User: The target is a DUF1488 domain-containing protein from Methylobacterium.

Target sequence: MPLERYLDGGAHILPADDSLIRFAMTNGQRVIAVEVPVPVLRQQFGGGADLAPLELFARNQAVIEAAASQAYDRTETPNDLLDLGAEDFDTRPASAKL

Starting minibinder: MSEERIEELIEAAKELVRDEEGRRLLQALLELMEGMKSEEGERDFGAELFALEERVAKYFEENNNKSASELYPILEALREEYARRQ

The predicted pose of the binder on its target:
């Protein structure tokens, strides 16, 4: 089952590590927590240090969710926690980056 | 093993968390722990854990970092216990 947006929760910054954003998606049966480093988002989508991490996430939410869904299909997700990295965004067309 | 750690963290937090929202969060964390211990199979503990993580994060950002600092180790321990039970 591909991941879909989880409507009953929003993204948040981890209190113990403010470089991480955690959000939720669902496979229709369970809630999957997804974690993504803020530096990875800044590398992929830009945004200066002045752009709040949650705003950077919100502006790019659909693309981030698509990356999470593809990573979920490629990877086992033990404990219902999916860690995204820069490699999970490499499937974008190169022309979209240039 | 992690159940004993969770109980110790909750007891320590009871001494320090004094505001009403922080106490409500602590109570919700206790109830999640008790639900996992009694193996209530109809509950989606992953969804409940995420909801509490979000609530604690909002509490941290809006209120008193000191009180939220006492709640976060409990969340980490609960995530570890949830993982162990999968």
């Amino acid at each position: 089952m591909p991941l879909e947006r989880y409507l009953d929760g929003g993204a948040h910054i981890l209190p113990a590590d403010d470089s991480l954003i955690r959000f939720a998606m669902t496979n229709g049966q369970r809630v999957i927590a997804v974690e993504v480093p803020v530096p990875v988002l800044r590398q992929q989508f830009g945004g200066g240090a002045d752009l709040a991490p949650l705003e950077l996430f919100a502006r790019n939410q659909a693309v981030i969710e698509a990356a999470a869904s593809q990573a979920y299909d490629r990877t086992e997700t033990p404990n219902d926690l999916l860690d995204l990295g820069a490699e999970d965004f490499d499937t974008r067309p190169a022309s979209a980056k240039l | 093993m992690s159940e004993e750690r969770i109980e110790e963290l909750i007891e320590a937090a009871k001494e320090l968390v004094r505001d009403e929202e922080g106490r409500r969060l602590l109570q919700a964390l206790l109830e999640l722990m008790e639900g996992m211990k009694s193996e209530e199979g109809e509950r989606d503990f992953g969804a409940e854990l995420f909801a509490l993580e979000e609530r604690v994060a909002k509490y941290f950002e809006e209120n008193n970092n000191k009180s939220a600092s006492e709640l976060y180790p409990i969340l980490e321990a609960l995530r570890e216990e949830y993982a162990r039970r999968q």

Advisor: None of these binders has been made or tested; all structures and binding effects are predictions.

User: What happens with D44→L in binder helix 3, plus Y72→V and R79→D in helix 4?

Advisor: This variant scores far below the start, which remains the working design. Originally, Y72 rests on target P15 and A16, R79 lies near the similarly charged target R22, and D44 only grazes the target. The variant has no reliable placement, so an acid near R22, attractive on paper, does not rescue this combination.

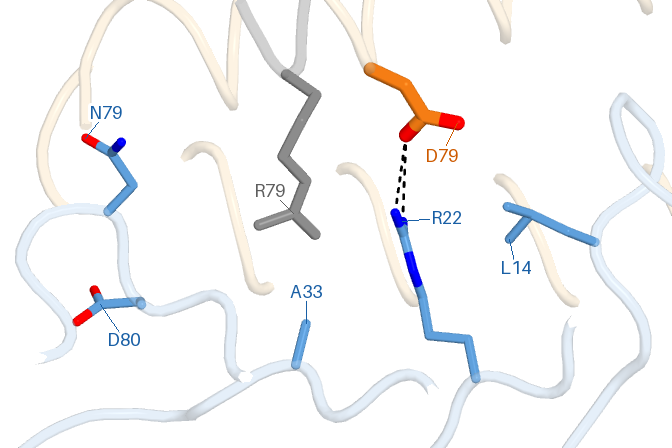
R79→D near target R22, N79 and D80, with the old side chain gray, the new one orange and target residues blue. Only one of the repeated predictions is pictured each time, with dashes for its possible hydrogen bonds; only those that persist from model to model count as bonds in the text.

User: And D44→L with A47→G and R79→Y?

Advisor: The calculation strongly disfavors it. A47, in helix 3, originally touches target V31; glycine removes that side chain and may loosen the helix. With no dependable pose, the three effects cannot be separated.

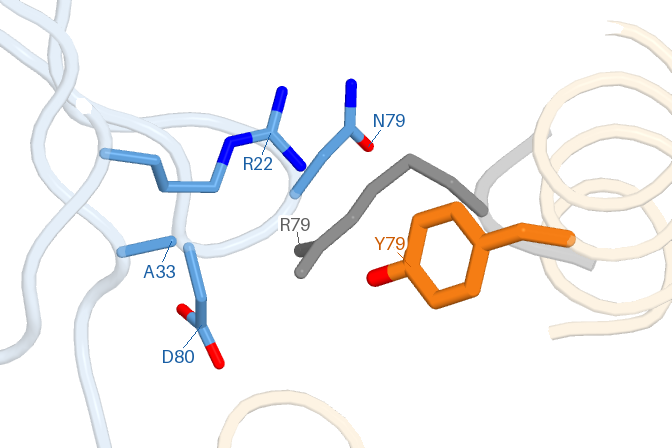
R79→Y beside target R22, A33, N79 and D80.

User: What about F50→S, F60→G and Q86→T?

Advisor: The modelled interaction gets much weaker. In helix 3, F50 nestles against target G9, H12, R22, F23 and A24, and F60 meets target P15, while the terminal Q86 hardly participates. Losing both rings plausibly explains why no convincing pose remains.

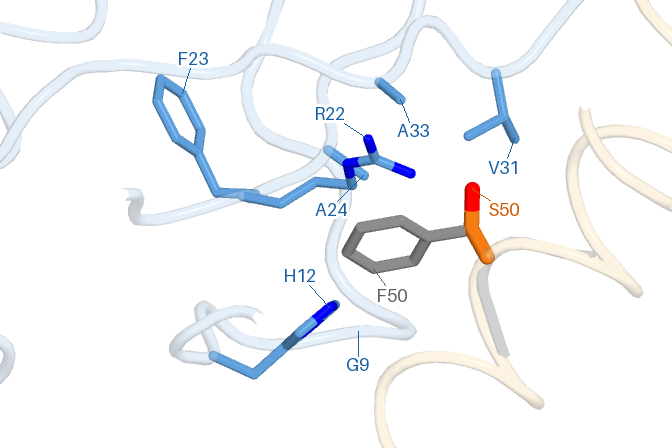
F50→S among target G9, H12, R22, F23 and A24.

User: How does A47→M with K66→E fare?

Advisor: It underperforms in silico, and its placement is uncertain. K66, in helix 4, has no steady target partner, so methionine may fit poorly where alanine meets target V31, though the charge reversal could also matter.

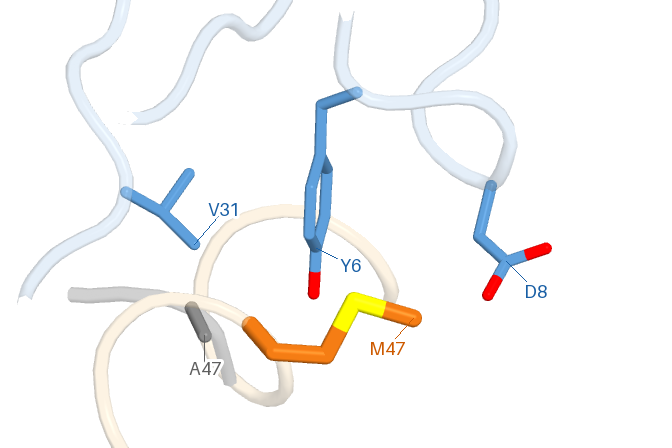
A47→M near target Y6, D8 and V31.

User: What does E54→Q do alone?

Advisor: It scores above the start and becomes the working design. In helix 3, E54 lies against target G9 and G10 and hydrogen-bonds to the G10 backbone. Glutamine bonds to the backbones of both target D8 and G10. Its neutral amide can donate hydrogen bonds as well as accept them, which probably suits this loop better than a carboxylate.

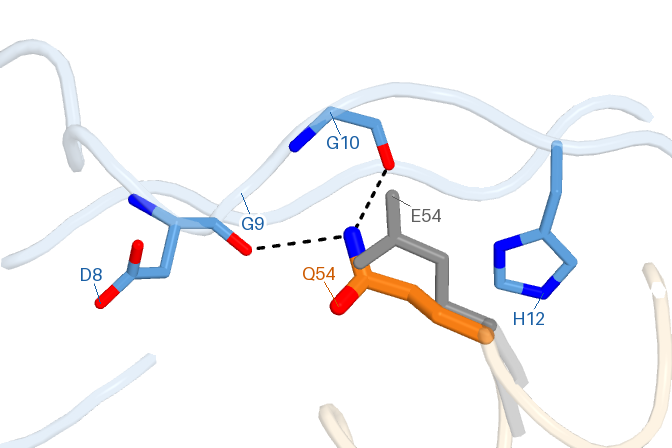
E54→Q beside target D8, G9, G10 and H12.

User: Suppose we add A47→K, F60→Y and Y82→M.

Advisor: This is strongly favored by the calculation, and all three carry forward. K47 lies against target V31, which alanine only brushes in the preceding design, and Y60 keeps a ring on target P15. In helix 4, M82 gives up tyrosine's hydrogen bond to target D80 but fits against both N79 and D80. Binder D44 also gains contact with target R30 and a bond to the V31 backbone, while approaching the like-charged D80. Closer packing may explain the gain, but no replacement can take sole credit.

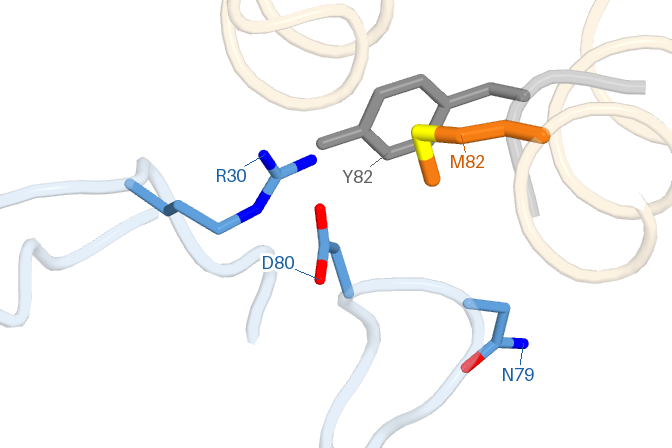
Y82→M near target R30, N79 and D80.

User: What about K47→F, Y60→H and E70→I?

Advisor: The variant falls far below the working design in silico, with no trustworthy pose. It alters the side chains touching target V31 and P15, and makes E70, which has no steady target contact in helix 4, hydrophobic. Any of these could contribute.

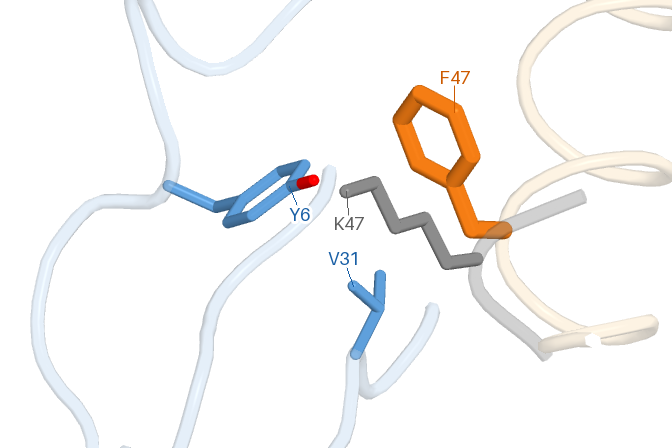
K47→F beside target Y6 and V31.

User: And K47→Q with R79→K?

Advisor: The predicted interaction weakens sharply, leaving no reliable pose. Despite the nearby target R22, binder R79 in the working design hydrogen-bonds to the backbones of target N79 and D80 and leans on N79 and L81. Lysine keeps the charge but may be unable to reproduce arginine's spread of bonds. Changing K47, at target V31, may also cost something.

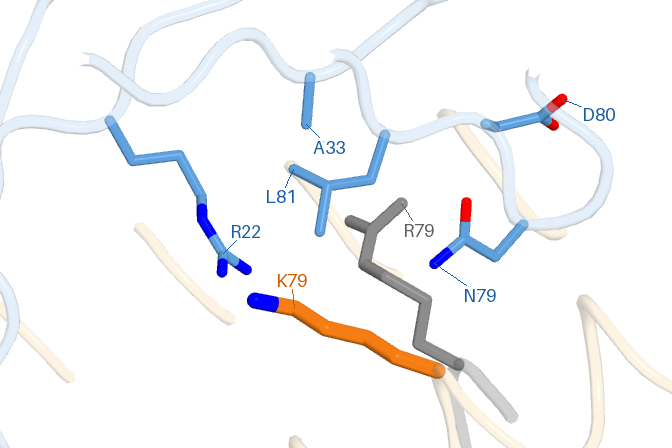
R79→K near target R22, N79, D80 and L81.

User: How do E53→M and Y72→Q fare?

Advisor: They are heavily disfavored by the calculation. E53, in helix 3, forms a salt bridge with target R22, while Y72 hydrogen-bonds to that arginine and covers target L14, P15 and A16. Replacing both partners of R22 plausibly explains why the variant cannot be placed confidently.

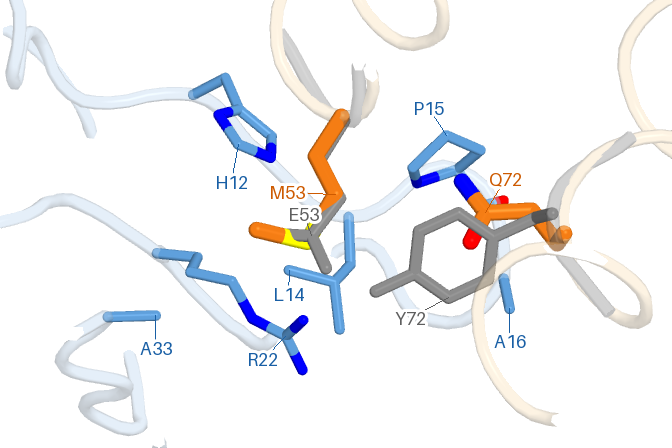
Y72→Q and E53→M around target L14, P15, A16 and R22.

User: What follows from E42→R and A68→G?

Advisor: The pair outperforms the working design in silico and is kept. Neither position, in helices 3 and 4 respectively, touches the target steadily before or after. Elsewhere, binder Y72 gains a hydrogen bond to target H12 and contact with R22, binder E76 nears the like-charged target E35, and binder D44 loses its contacts. The benefit seems indirect, and the contacts do not settle its cause.

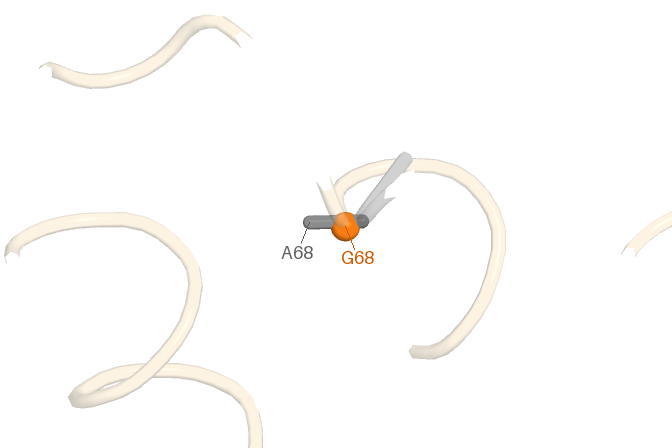
A68→G, with no target residue close enough to draw.

User: What about E53→Q alone?

Advisor: It scores below the working design. The salt bridge to target R22 becomes a hydrogen bond, and binder F50 shifts from target G9, H12 and R22 toward V31 and A33. The acid-to-amide replacement that helps at position 54 thus hurts here, probably because this partner is positively charged.

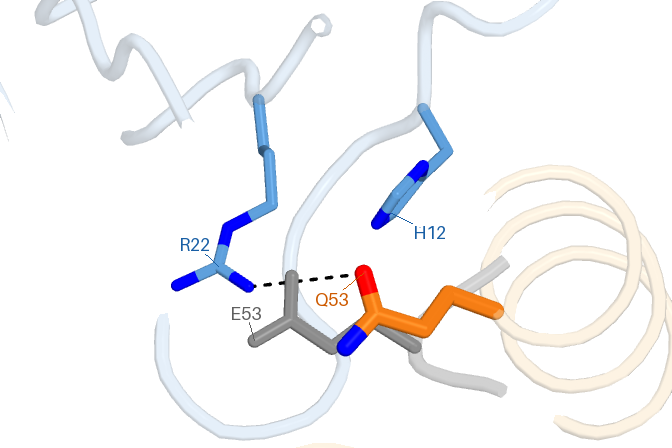
E53→Q beside target H12 and R22.

User: And A57→V with Y60→F?

Advisor: The modelled interaction becomes much weaker. Both helix 3 positions keep their target partners, H12 and P15 for residue 57 and P15 for residue 60. Binder Y72 loses its bond to target H12 as binder E53 gains one. Valine's branching or the missing tyrosine hydroxyl may matter, but the contacts do not explain so large a drop.

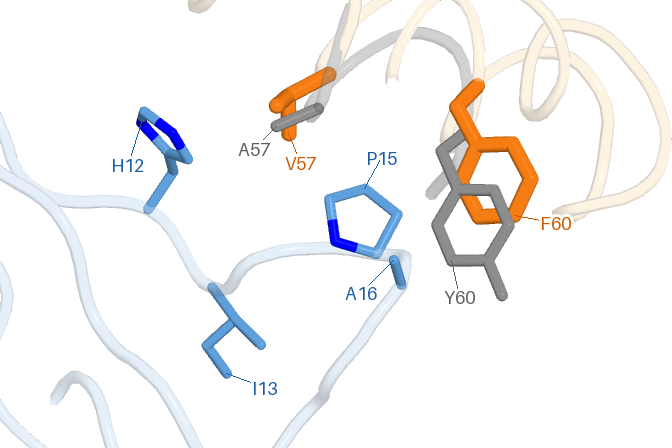
A57→V and Y60→F near target H12, I13, P15 and A16.

User: What do F50→P and E80→A do?

Advisor: They underperform badly in silico, and the binder adopts a different pose. P50 holds none of phenylalanine's contacts, and A80, in helix 4, loses glutamate's hydrogen bond to target N79. Besides removing the aromatic ring, proline probably distorts helix 3.

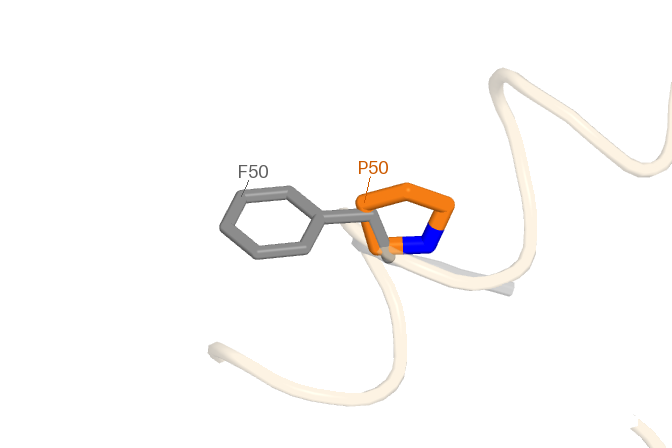
F50→P, with no target residue drawn.

User: How about S69→K and P73→E?

Advisor: The calculation favors this pair, and both join the working design. In helix 4, S69 only skims target P15 and A16, whereas the longer lysine settles against P15. Position 73 has no steady target contact either way, though removing proline may make the helix more regular. Either could supply the gain, which comes despite binder Y72 no longer packing against target R22.

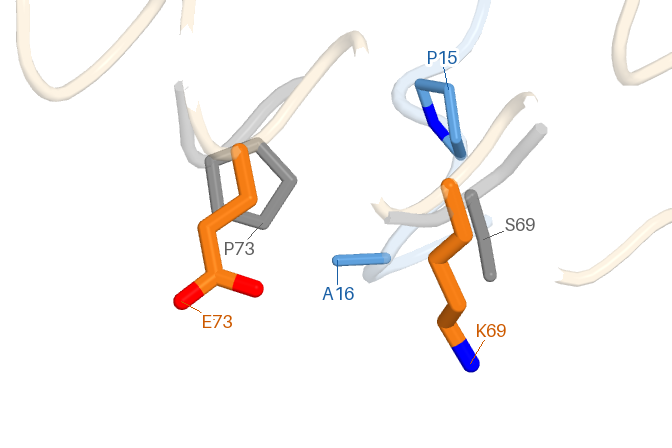
S69→K and P73→E with target P15 and A16.

User: What happens with Y72→V and E80→Q?

Advisor: This variant scores far below the working design. Valine touches target L14 and A16 but cannot make tyrosine's hydrogen bonds to H12 and R22, and Q80 loses the bond to target N79. The pose shifts, separating binder A57 from target H12 and P15 and breaking the bond from binder Q54 to target G10. The replaced residues may help hold the helices in position.

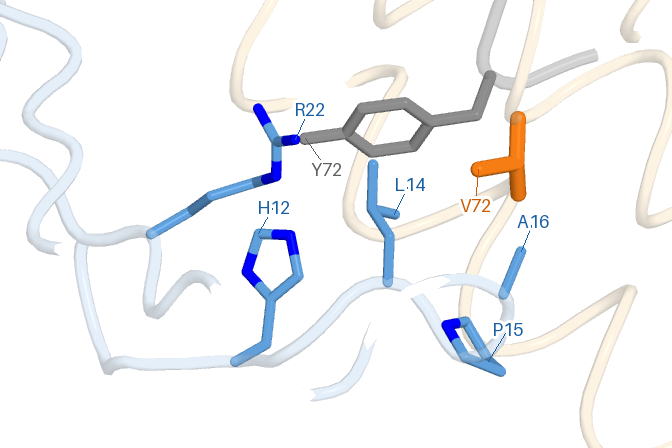
Y72→V among target H12, L14, P15, A16 and R22.

User: And E7→R?

Advisor: It scores about level with the working design and is not kept. Neither side chain at this helix 1 position contacts the target steadily, which probably explains why reversing the charge matters so little.

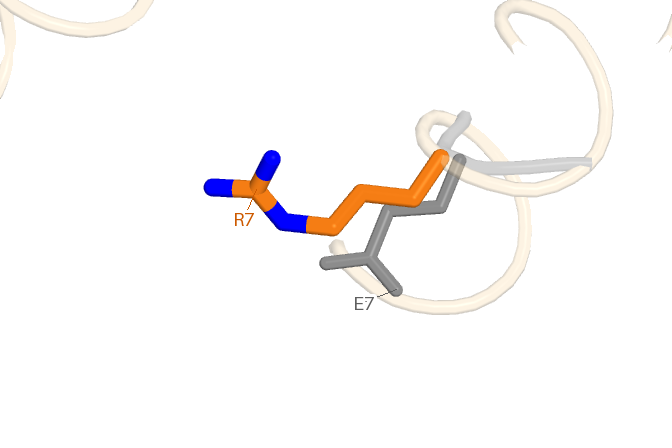
E7→R, with no target residue close enough to draw.

User: Which design comes out best overall?

Advisor: The one carrying E42→R, A47→K, E54→Q, F60→Y, A68→G, S69→K, P73→E and Y82→M. It scores far above the start, and its interface is confidently predicted.

Final sequence: MSEERIEELIEAAKELVRDEEGRRLLQALLELMEGMKSEEGRRDFGKELFALEQRVAKYYEENNNKSGKELYEILEALREEMARRQ

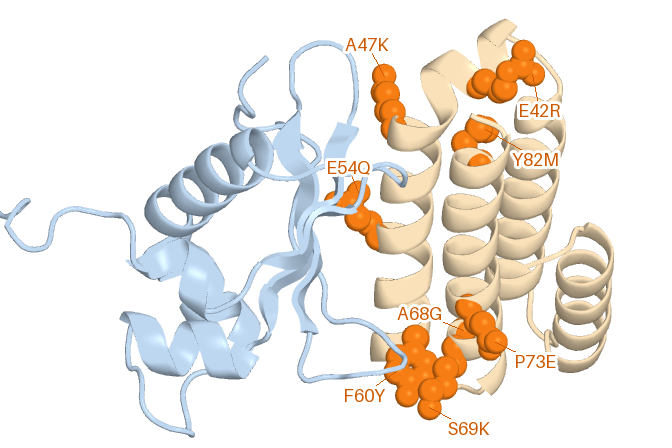
The final complex, with the target pale blue, the binder pale orange and side chains that differ from the start as orange spheres.

User: What does this target want from a binder?

Advisor: The predictions favor an interface built on helices 3 and 4. Aromatic F50 covers the target patch around H12 and R22 to A24, while small A57, aromatic Y60 and long K69 surround target P15. Y72 offers both a ring for packing and a hydroxyl for bonding to target H12 and R22. Acidic E53 and E76 pair with target R22, and the amide of Q54 meets the backbones of target D8 and G10. Binder R79 bonds to the backbones of target N79 and D80, with binder E80 and A83 also engaging N79.

The clearest evidence, from single replacements, supports an acid at 53 and an amide at 54. Combined replacements suggest avoiding the loss of the rings at 50 and 72, the exchange of arginine at 79 even for lysine, proline within helix 3, and valine at 57 together with phenylalanine at 60.